Mutating an antibody Fv against a Massilia DUF6916 protein

A glutamate on one strand of the target, a DUF6916 domain-containing protein from an unclassified Massilia, met both chains of the starting antibody. It paired with VH arginines, lay close to a VH aspartate and rested against a VL tryptophan. All structures and binding effects here were computed, not measured, and could be mistaken.

Target sequence: MSILISAFTLAGFSAHLGSAFTLNGSDGLALTLAEAESLPGQAPGASSFSLIFRGPAHALLEQATHTLAHPAMGLLSLFLVPVGREADGVHYQAIFN

Starting design: VH: EVKLVESEGGLVQPGSSMKFSCTASGFNFGKYRMAWVRQVPGKGLEWVANISPFEGYTDYLDSLKSRFIISRDNAKNILYLQMSSLKSEDTATYYCARRFLVLFFDYWGQGTTLTVSS VL: DIVMTQSQKFMSTSVGDRVSVTCKASQNVYTAVAWYQQKPGQSPKALIYSASNRHSGVPDRFTGSGSGTDFTLTINNVQSEDLAYFCQQTYDPPWTFGGGTKLEIK

Modelled complex:
Amino acid sequence: MSILISAFTLAGFSAHLGSAFTLNGSDGLALTLAEAESLPGQAPGASSFSLIFRGPAHALLEQATHTLAHPAMGLLSLFLVPVGREADGVHYQAIFN
Amino acid sequence: EVKLVESEGGLVQPGSSMKFSCTASGFNFGKYRMAWVRQVPGKGLEWVANISPFEGYTDYLDSLKSRFIISRDNAKNILYLQMSSLKSEDTATYYCARRFLVLFFDYWGQGTTLTVSS
Amino acid sequence: DIVMTQSQKFMSTSVGDRVSVTCKASQNVYTAVAWYQQKPGQSPKALIYSASNRHSGVPDRFTGSGSGTDFTLTINNVQSEDLAYFCQQTYDPPWTFGGGTKLEIK
Repeated sequence: MSILISAFTLAGFSAHLGSAFTLNGSDGLALTLAEAESLPGQAPGASSFSLIFRGPAHALLEQATHTLAHPAMGLLSLFLVPVGREADGVHYQAIFN
Repeated sequence: EVKLVESEGGLVQPGSSMKFSCTASGFNFGKYRMAWVRQVPGKGLEWVANISPFEGYTDYLDSLKSRFIISRDNAKNILYLQMSSLKSEDTATYYCARRFLVLFFDYWGQGTTLTVSS
Repeated sequence: DIVMTQSQKFMSTSVGDRVSVTCKASQNVYTAVAWYQQKPGQSPKALIYSASNRHSGVPDRFTGSGSGTDFTLTINNVQSEDLAYFCQQTYDPPWTFGGGTKLEIK
């Protein structure tokens, strides 16, 4: 029996672009994984990447660590920073180092 | 190499219309949010409009919303700015800019100058 | 609209100095601030994104700091060129720029 451990990597998240991540303990509040990219200008050997989640325009999440649930990736504790309001919703960044 | 090349600028009379294009190369244009930013002599930089890559959502500086239209052709890798009812206040250098995620304008074109002579 | 204020339009300095360019947002923009450099006759070039991250190819003598409303671009070892520096918030439309700070090298 093999146990597969989900990797929280740029490639792993990129496979789930467009899918919903639900706030744990929130009634139905979902964030869409809208973008995933390597961060530019990193120090040599660094491989940081950024996720952008899109949430509803009318609900602003605090800058804090939030627990998100995803059917394939399980529970994730992500520090989310609001990084902009766009016509398509509020965007939040999580950075992985 | 990321490249953004704006079409030729010009001198026009107040009330005229003009359309700028920006030809993009060296990246997957259809994936990126794009913008127009202008630099007004003596007043600095002013964001004009944004356009999203997929749904085509647009945002505009409120004062320009009724006169300016941002659009894109993802098949041709071209960003557009249609400007109508031009005023002397629209005199500026206009830059095509790429947004990295929703964070910043990571690449800018060389700019194209519009002069609206009263 | 969120106003980005660069209170000093001109700063006199000398080659090799350490200079801090400040930018104040009229409301919380979290870390959604970028810094740009512009040479005369050229388009802006990105220096800093997300308040503190250097863009590709930017020397480490440029450091961004701050969050919320108060932001600083620190330039160590100032070079001999007159350059302008602009902050921008990208949190809430319109995506406003500061008025710019021009270094005047003595």

That glutamate was Glu86, and the site also offered nonpolar surface at Leu39, Pro40, Pro82 and Val83. Antibody residues carry a VH or VL label, and unlabelled residues belong to the target. Numbering runs sequentially along each chain. Each variant was built on the baseline, the best design at that point.

Variant 1. VL serine 50 to tyrosine changed a CDR-L2 residue that grazed target Gln93. Taken on its own, it was predicted to disfavor binding strongly. The complex could not be modelled reliably, so crowding by the larger ring was only a possible cause.

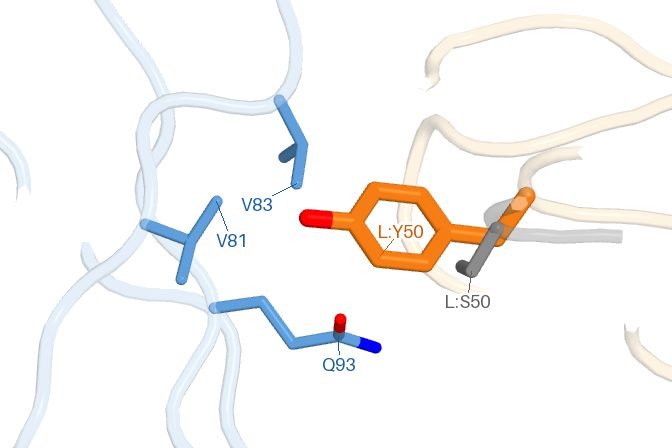
VL serine 50 to tyrosine is shown with the old side chain gray, the new one orange, and target Val81, Val83 and Gln93 blue. In every panel, a dashed line is a polar contact in that particular model; the discussion ignores those that don't recur across predictions.

Variant 2. VH glutamate 55 to tyrosine came with VL arginine 54 to tryptophan. The CDR-H2 glutamate had sat near the similarly charged target Asp88, while the CDR-L2 arginine brushed Pro40 and Gly41. Following these mutations, the antibody was expected to bind far less tightly. Its placement became uncertain, and neither mutation could be blamed alone.

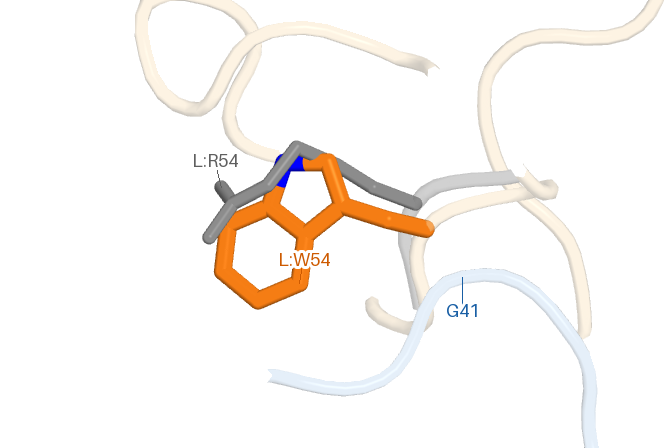
VL arginine 54 to tryptophan is shown beside target Gly41.

Variant 3. VH leucine 103 to tyrosine replaced a CDR-H3 side chain resting on target Val83. The predicted outcome for engagement of the target was a large loss. No dependable structure emerged, but a bulky, polar-tipped ring may have fitted poorly there.

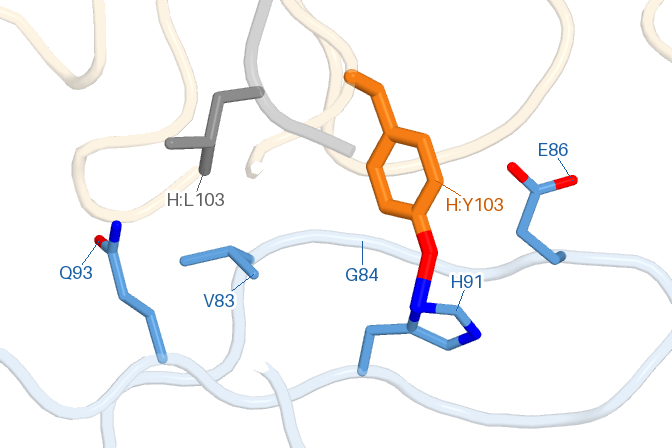
VH leucine 103 to tyrosine appears with target Val83, Glu86, His91 and Gln93.

Variant 4. VH leucine 101 to glycine removed a CDR-H3 side chain that lay against target Glu35, Glu37 and Ile52. Engineered into the baseline, it tightened predicted binding and was carried forward. The glycine only skimmed Glu35, but VH Phe104 now met Pro40 and VL Tyr91 gained a hydrogen bond to Arg85. Contacts lapsed between VH Arg33 and Glu35, VH Val102 and Ile52, and VL His55 and Pro40. Removing a greasy group from beside acidic residues may have let the loop settle better.

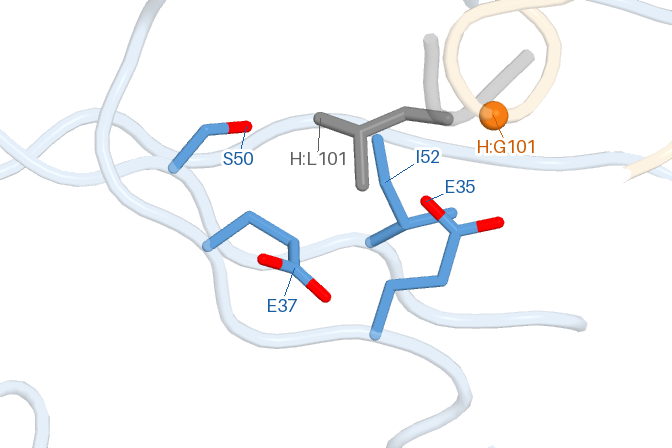
VH leucine 101 to glycine appears with target Glu35, Glu37 and Ile52.

Variant 5. VH phenylalanine 104 to leucine altered the CDR-H3 residue now touching target Pro40. Put simply, the antibody was predicted to stick much less tightly. The new contacts could not be established, though aromatic rings often stack well on proline, and leucine lacks that flat face.

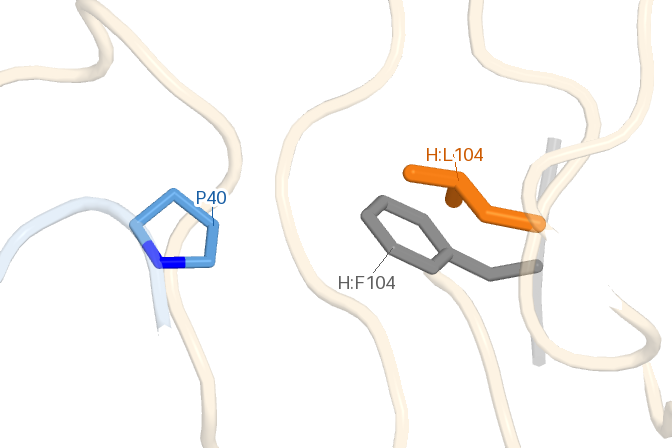
VH phenylalanine 104 to leucine is shown beside target Pro40.

Variant 6. VH valine 102 to isoleucine enlarged a CDR-H3 residue nestled against target Glu86 and His91. This variant was a weaker predicted binder than the baseline. Its bound arrangement was unresolved; perhaps there was little room for another carbon.

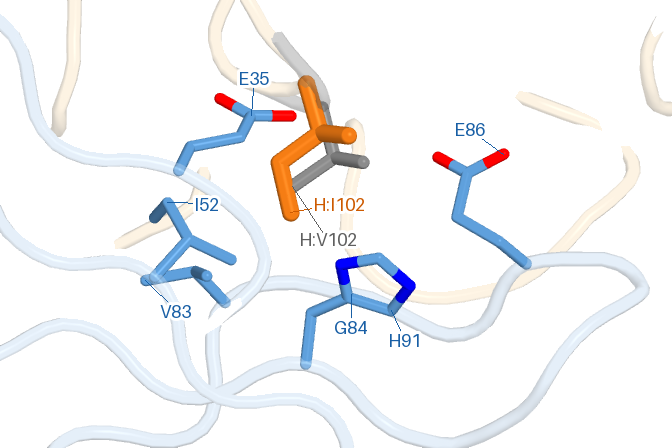
VH valine 102 to isoleucine appears with target Glu35, Ile52, Glu86 and His91.

Variant 7. VL aspartate 92 to methionine replaced the CDR-L3 partner in a salt bridge with target Arg85. By itself, it appeared to disfavor modelled binding greatly. No trustworthy complex resulted, but losing the negative charge opposite the arginine was a likely reason.

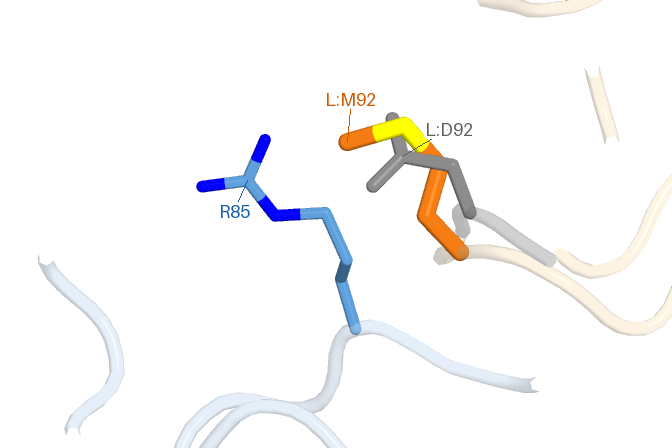
VL aspartate 92 to methionine is shown beside target Arg85.

Variant 8. VL tyrosine 30 to methionine exchanged a CDR-L1 ring lying on target Gln63 and Pro82. After this mutation, the antibody was expected to bind much less tightly. Its position was unclear, though a flexible chain plausibly covered the proline less well than a rigid ring.

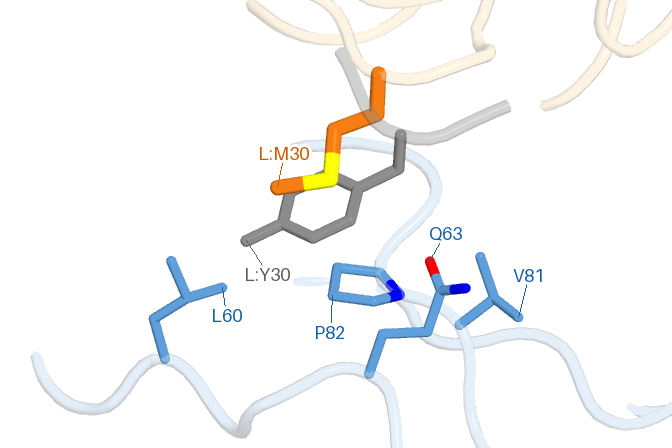
VL tyrosine 30 to methionine appears with target Gln63, Val81 and Pro82.

Variant 9. VH leucine 103 to phenylalanine again changed the CDR-H3 contact with target Val83. The computed outcome for engagement was a loss. The ring reached Ile52 and Gln93 as well as Val83, but VH Phe104 left Pro40, and framework residue VL Tyr49 lost its Leu39 contact and its hydrogen bond to the Pro40 backbone. Both aromatic replacements had fared poorly, suggesting that bulk here displaced other parts of the interface.

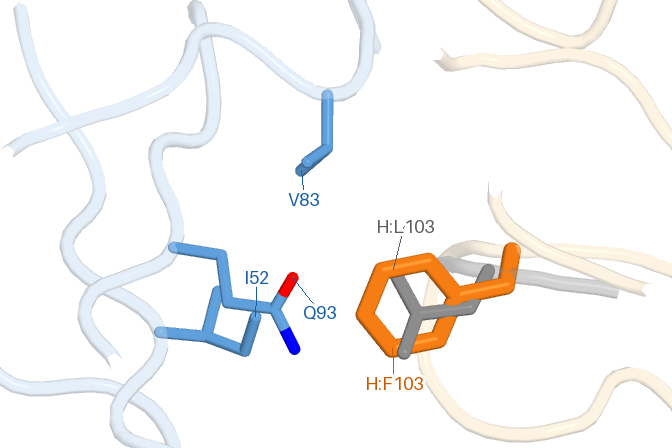
VH leucine 103 to phenylalanine appears with target Ile52, Val83 and Gln93.

Variant 10. VH phenylalanine 100 to leucine accompanied VL threonine 31 to serine. The CDR-H3 ring had covered target Glu37 and Pro40, and the CDR-L1 threonine lightly touched Val81. Introduced into the baseline, the pair greatly loosened predicted binding and left the geometry uncertain. Losing a ring beside Pro40 may have mattered, but the effects were not separated.

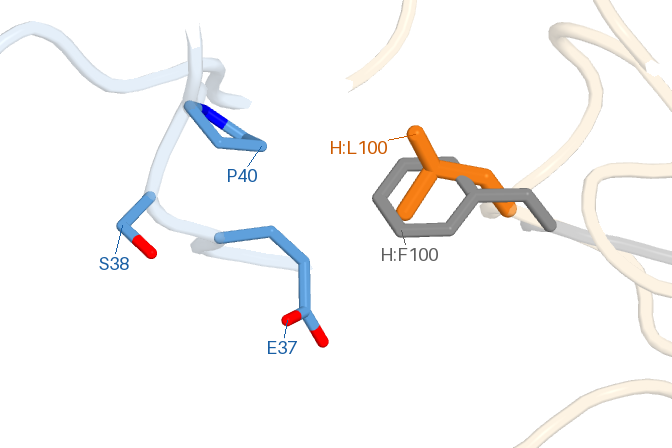
VH phenylalanine 100 to leucine appears with target Glu37, Ser38 and Pro40.

Variant 11. VL threonine 31 to valine swapped a hydroxyl for a methyl at that glancing contact with target Val81. In short, the antibody was predicted to stick less tightly. No reliable structure was obtained, and the faint original contact did not explain the result.

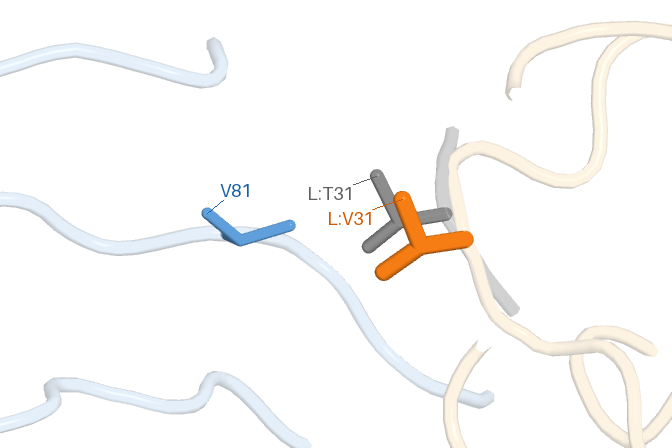
VL threonine 31 to valine is shown beside target Val81.

Variant 12. VH arginine 99 to tyrosine was paired with VL threonine 90 to serine. The CDR-H3 arginine had formed a salt bridge with target Glu86, while the CDR-L3 threonine grazed Val83 and Gly84. This variant was a far weaker predicted binder than the baseline and could not be placed with confidence. The lost charge pair was a plausible cause, though neither mutation was tried alone.

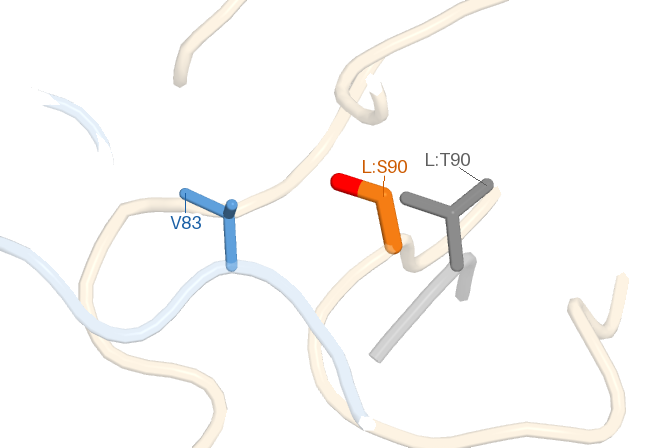
VL threonine 90 to serine is shown beside target Val83.

Variant 13. VL proline 93 to valine changed a CDR-L3 residue leaning on target Arg85. Taken alone, it was predicted to favor binding strongly, and it entered the baseline. The valine lay against Glu86, as did VH Asp59, while VH Val102 and VL Trp95 lost contact with it. VH Arg33 regained its Glu35 salt bridge but approached the positive Arg54, and VL Tyr91 lost its added hydrogen bond to Arg85. Releasing proline's backbone constraint may have allowed a better fit around Glu86.

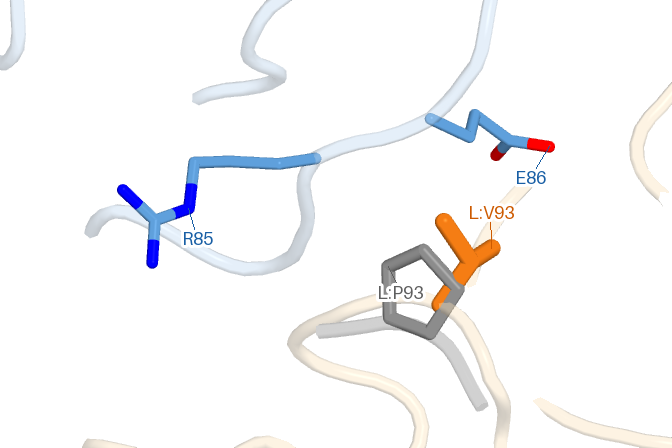
VL proline 93 to valine appears with target Arg85 and Glu86.

Variant 14. VH glycine 101 to leucine restored the original CDR-H3 side chain where glycine skimmed target Glu35. Following this mutation, the antibody was expected to bind less tightly. Leucine again met Glu35, Glu37 and Ile52, while VH Phe104 came off Pro40. This mirrored variant 4, suggesting that leucine here cost a more useful contact elsewhere.

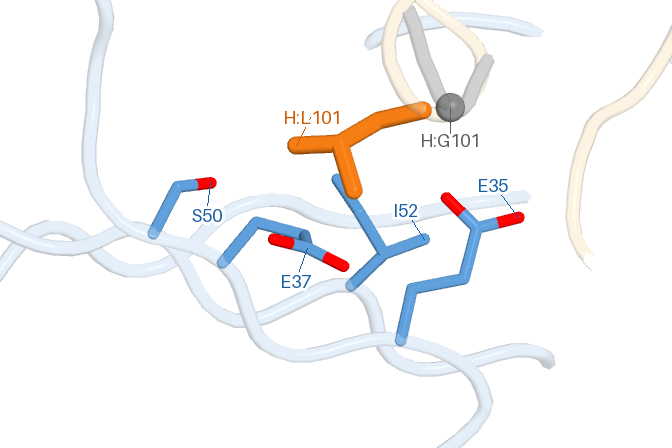
VH glycine 101 to leucine appears with target Glu35, Glu37 and Ile52.

Variant 15. VH serine 52 to threonine, in CDR-H2, came with VL valine 33 to leucine, in CDR-L1. Neither old residue consistently touched the target. The predicted outcome for engagement was an improvement, and both were kept. The threonine just reached Asp88, while the leucine made no lasting contact. VH Val102 gained a backbone hydrogen bond to Glu35, and VH Tyr57 left Ala87. Subtle loop repositioning may have helped, but neither mutation could take sole credit.

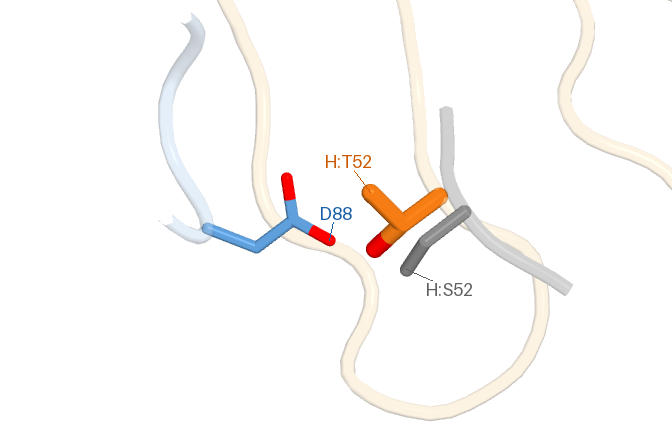
VH serine 52 to threonine is shown beside target Asp88.

Variant 16. VL alanine 32 to serine added a hydroxyl to a CDR-L1 residue sitting on target Val83. Built into the baseline, it roughly preserved predicted binding and was not kept. The serine hydrogen-bonded to the Val83 backbone, perhaps trading nonpolar contact for a polar one of similar worth.

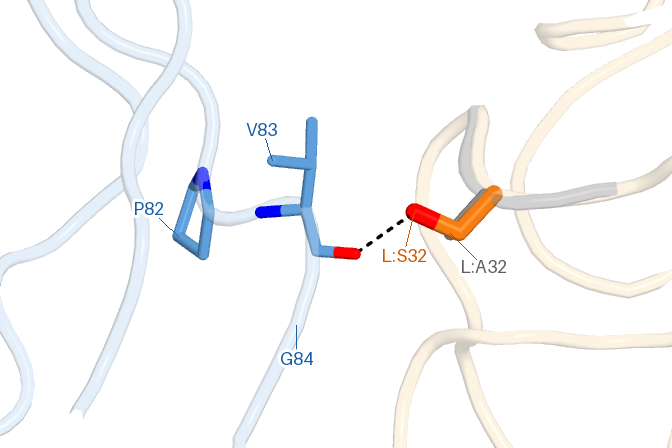
VL alanine 32 to serine appears with target Pro82, Val83 and Gly84.

Variant 17. VL asparagine 53 to glutamate put a charge on a CDR-L2 position that brushed target Leu39. Put simply, the antibody was predicted to stick less tightly. The glutamate found no regular partner on the target, and the contacts offered no clear explanation.

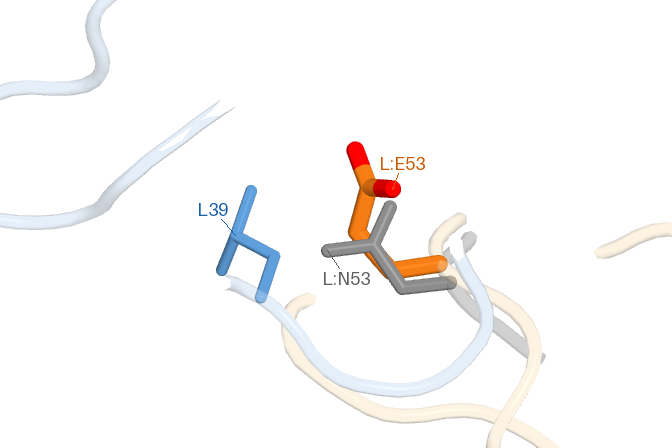
VL asparagine 53 to glutamate is shown beside target Leu39.

The best design was variant 15, which combined VH serine 52 to threonine, VH leucine 101 to glycine, VL valine 33 to leucine and VL proline 93 to valine. It was predicted to bind far better than the starting antibody, with a confidently modelled interface.

Final design: VH: EVKLVESEGGLVQPGSSMKFSCTASGFNFGKYRMAWVRQVPGKGLEWVANITPFEGYTDYLDSLKSRFIISRDNAKNILYLQMSSLKSEDTATYYCARRFGVLFFDYWGQGTTLTVSS VL: DIVMTQSQKFMSTSVGDRVSVTCKASQNVYTALAWYQQKPGQSPKALIYSASNRHSGVPDRFTGSGSGTDFTLTINNVQSEDLAYFCQQTYDVPWTFGGGTKLEIK

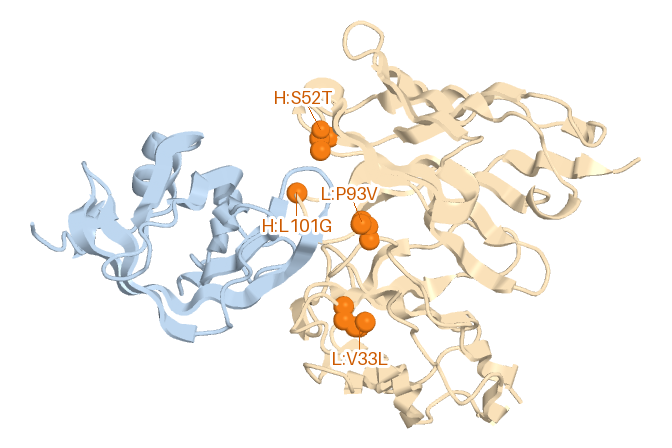
The final complex is shown with the target pale blue, the antibody pale orange and the side chains that differ from the start as orange spheres.

The predictions favored aromatic rings against the target's prolines: VH Phe104 on Pro40, accompanied by VH Phe100 and VL Tyr49, and VL Tyr30 on Pro82, accompanied by VL Tyr91. They also favored complementary charges, with VL Asp92 facing Arg85, and VH Arg33 and VH Arg99 facing Glu86. Of these, only VH Phe104, VL Tyr30 and VL Asp92 were probed by single mutations.

Elsewhere, the predictions preferred compact residues: glycine at VH 101, valine at VH 102, valine over proline at VL 93, and either alanine or serine at VL 32. VH Thr52 and VL Leu33 were favored as a pair. The changes to avoid were aromatic rings at VH 103, tyrosine at VL 50, valine at VL 31 and glutamate at VL 53. Larger CDR-H3 side chains could add local contacts yet lower predicted binding, apparently by weakening the hold on Pro40.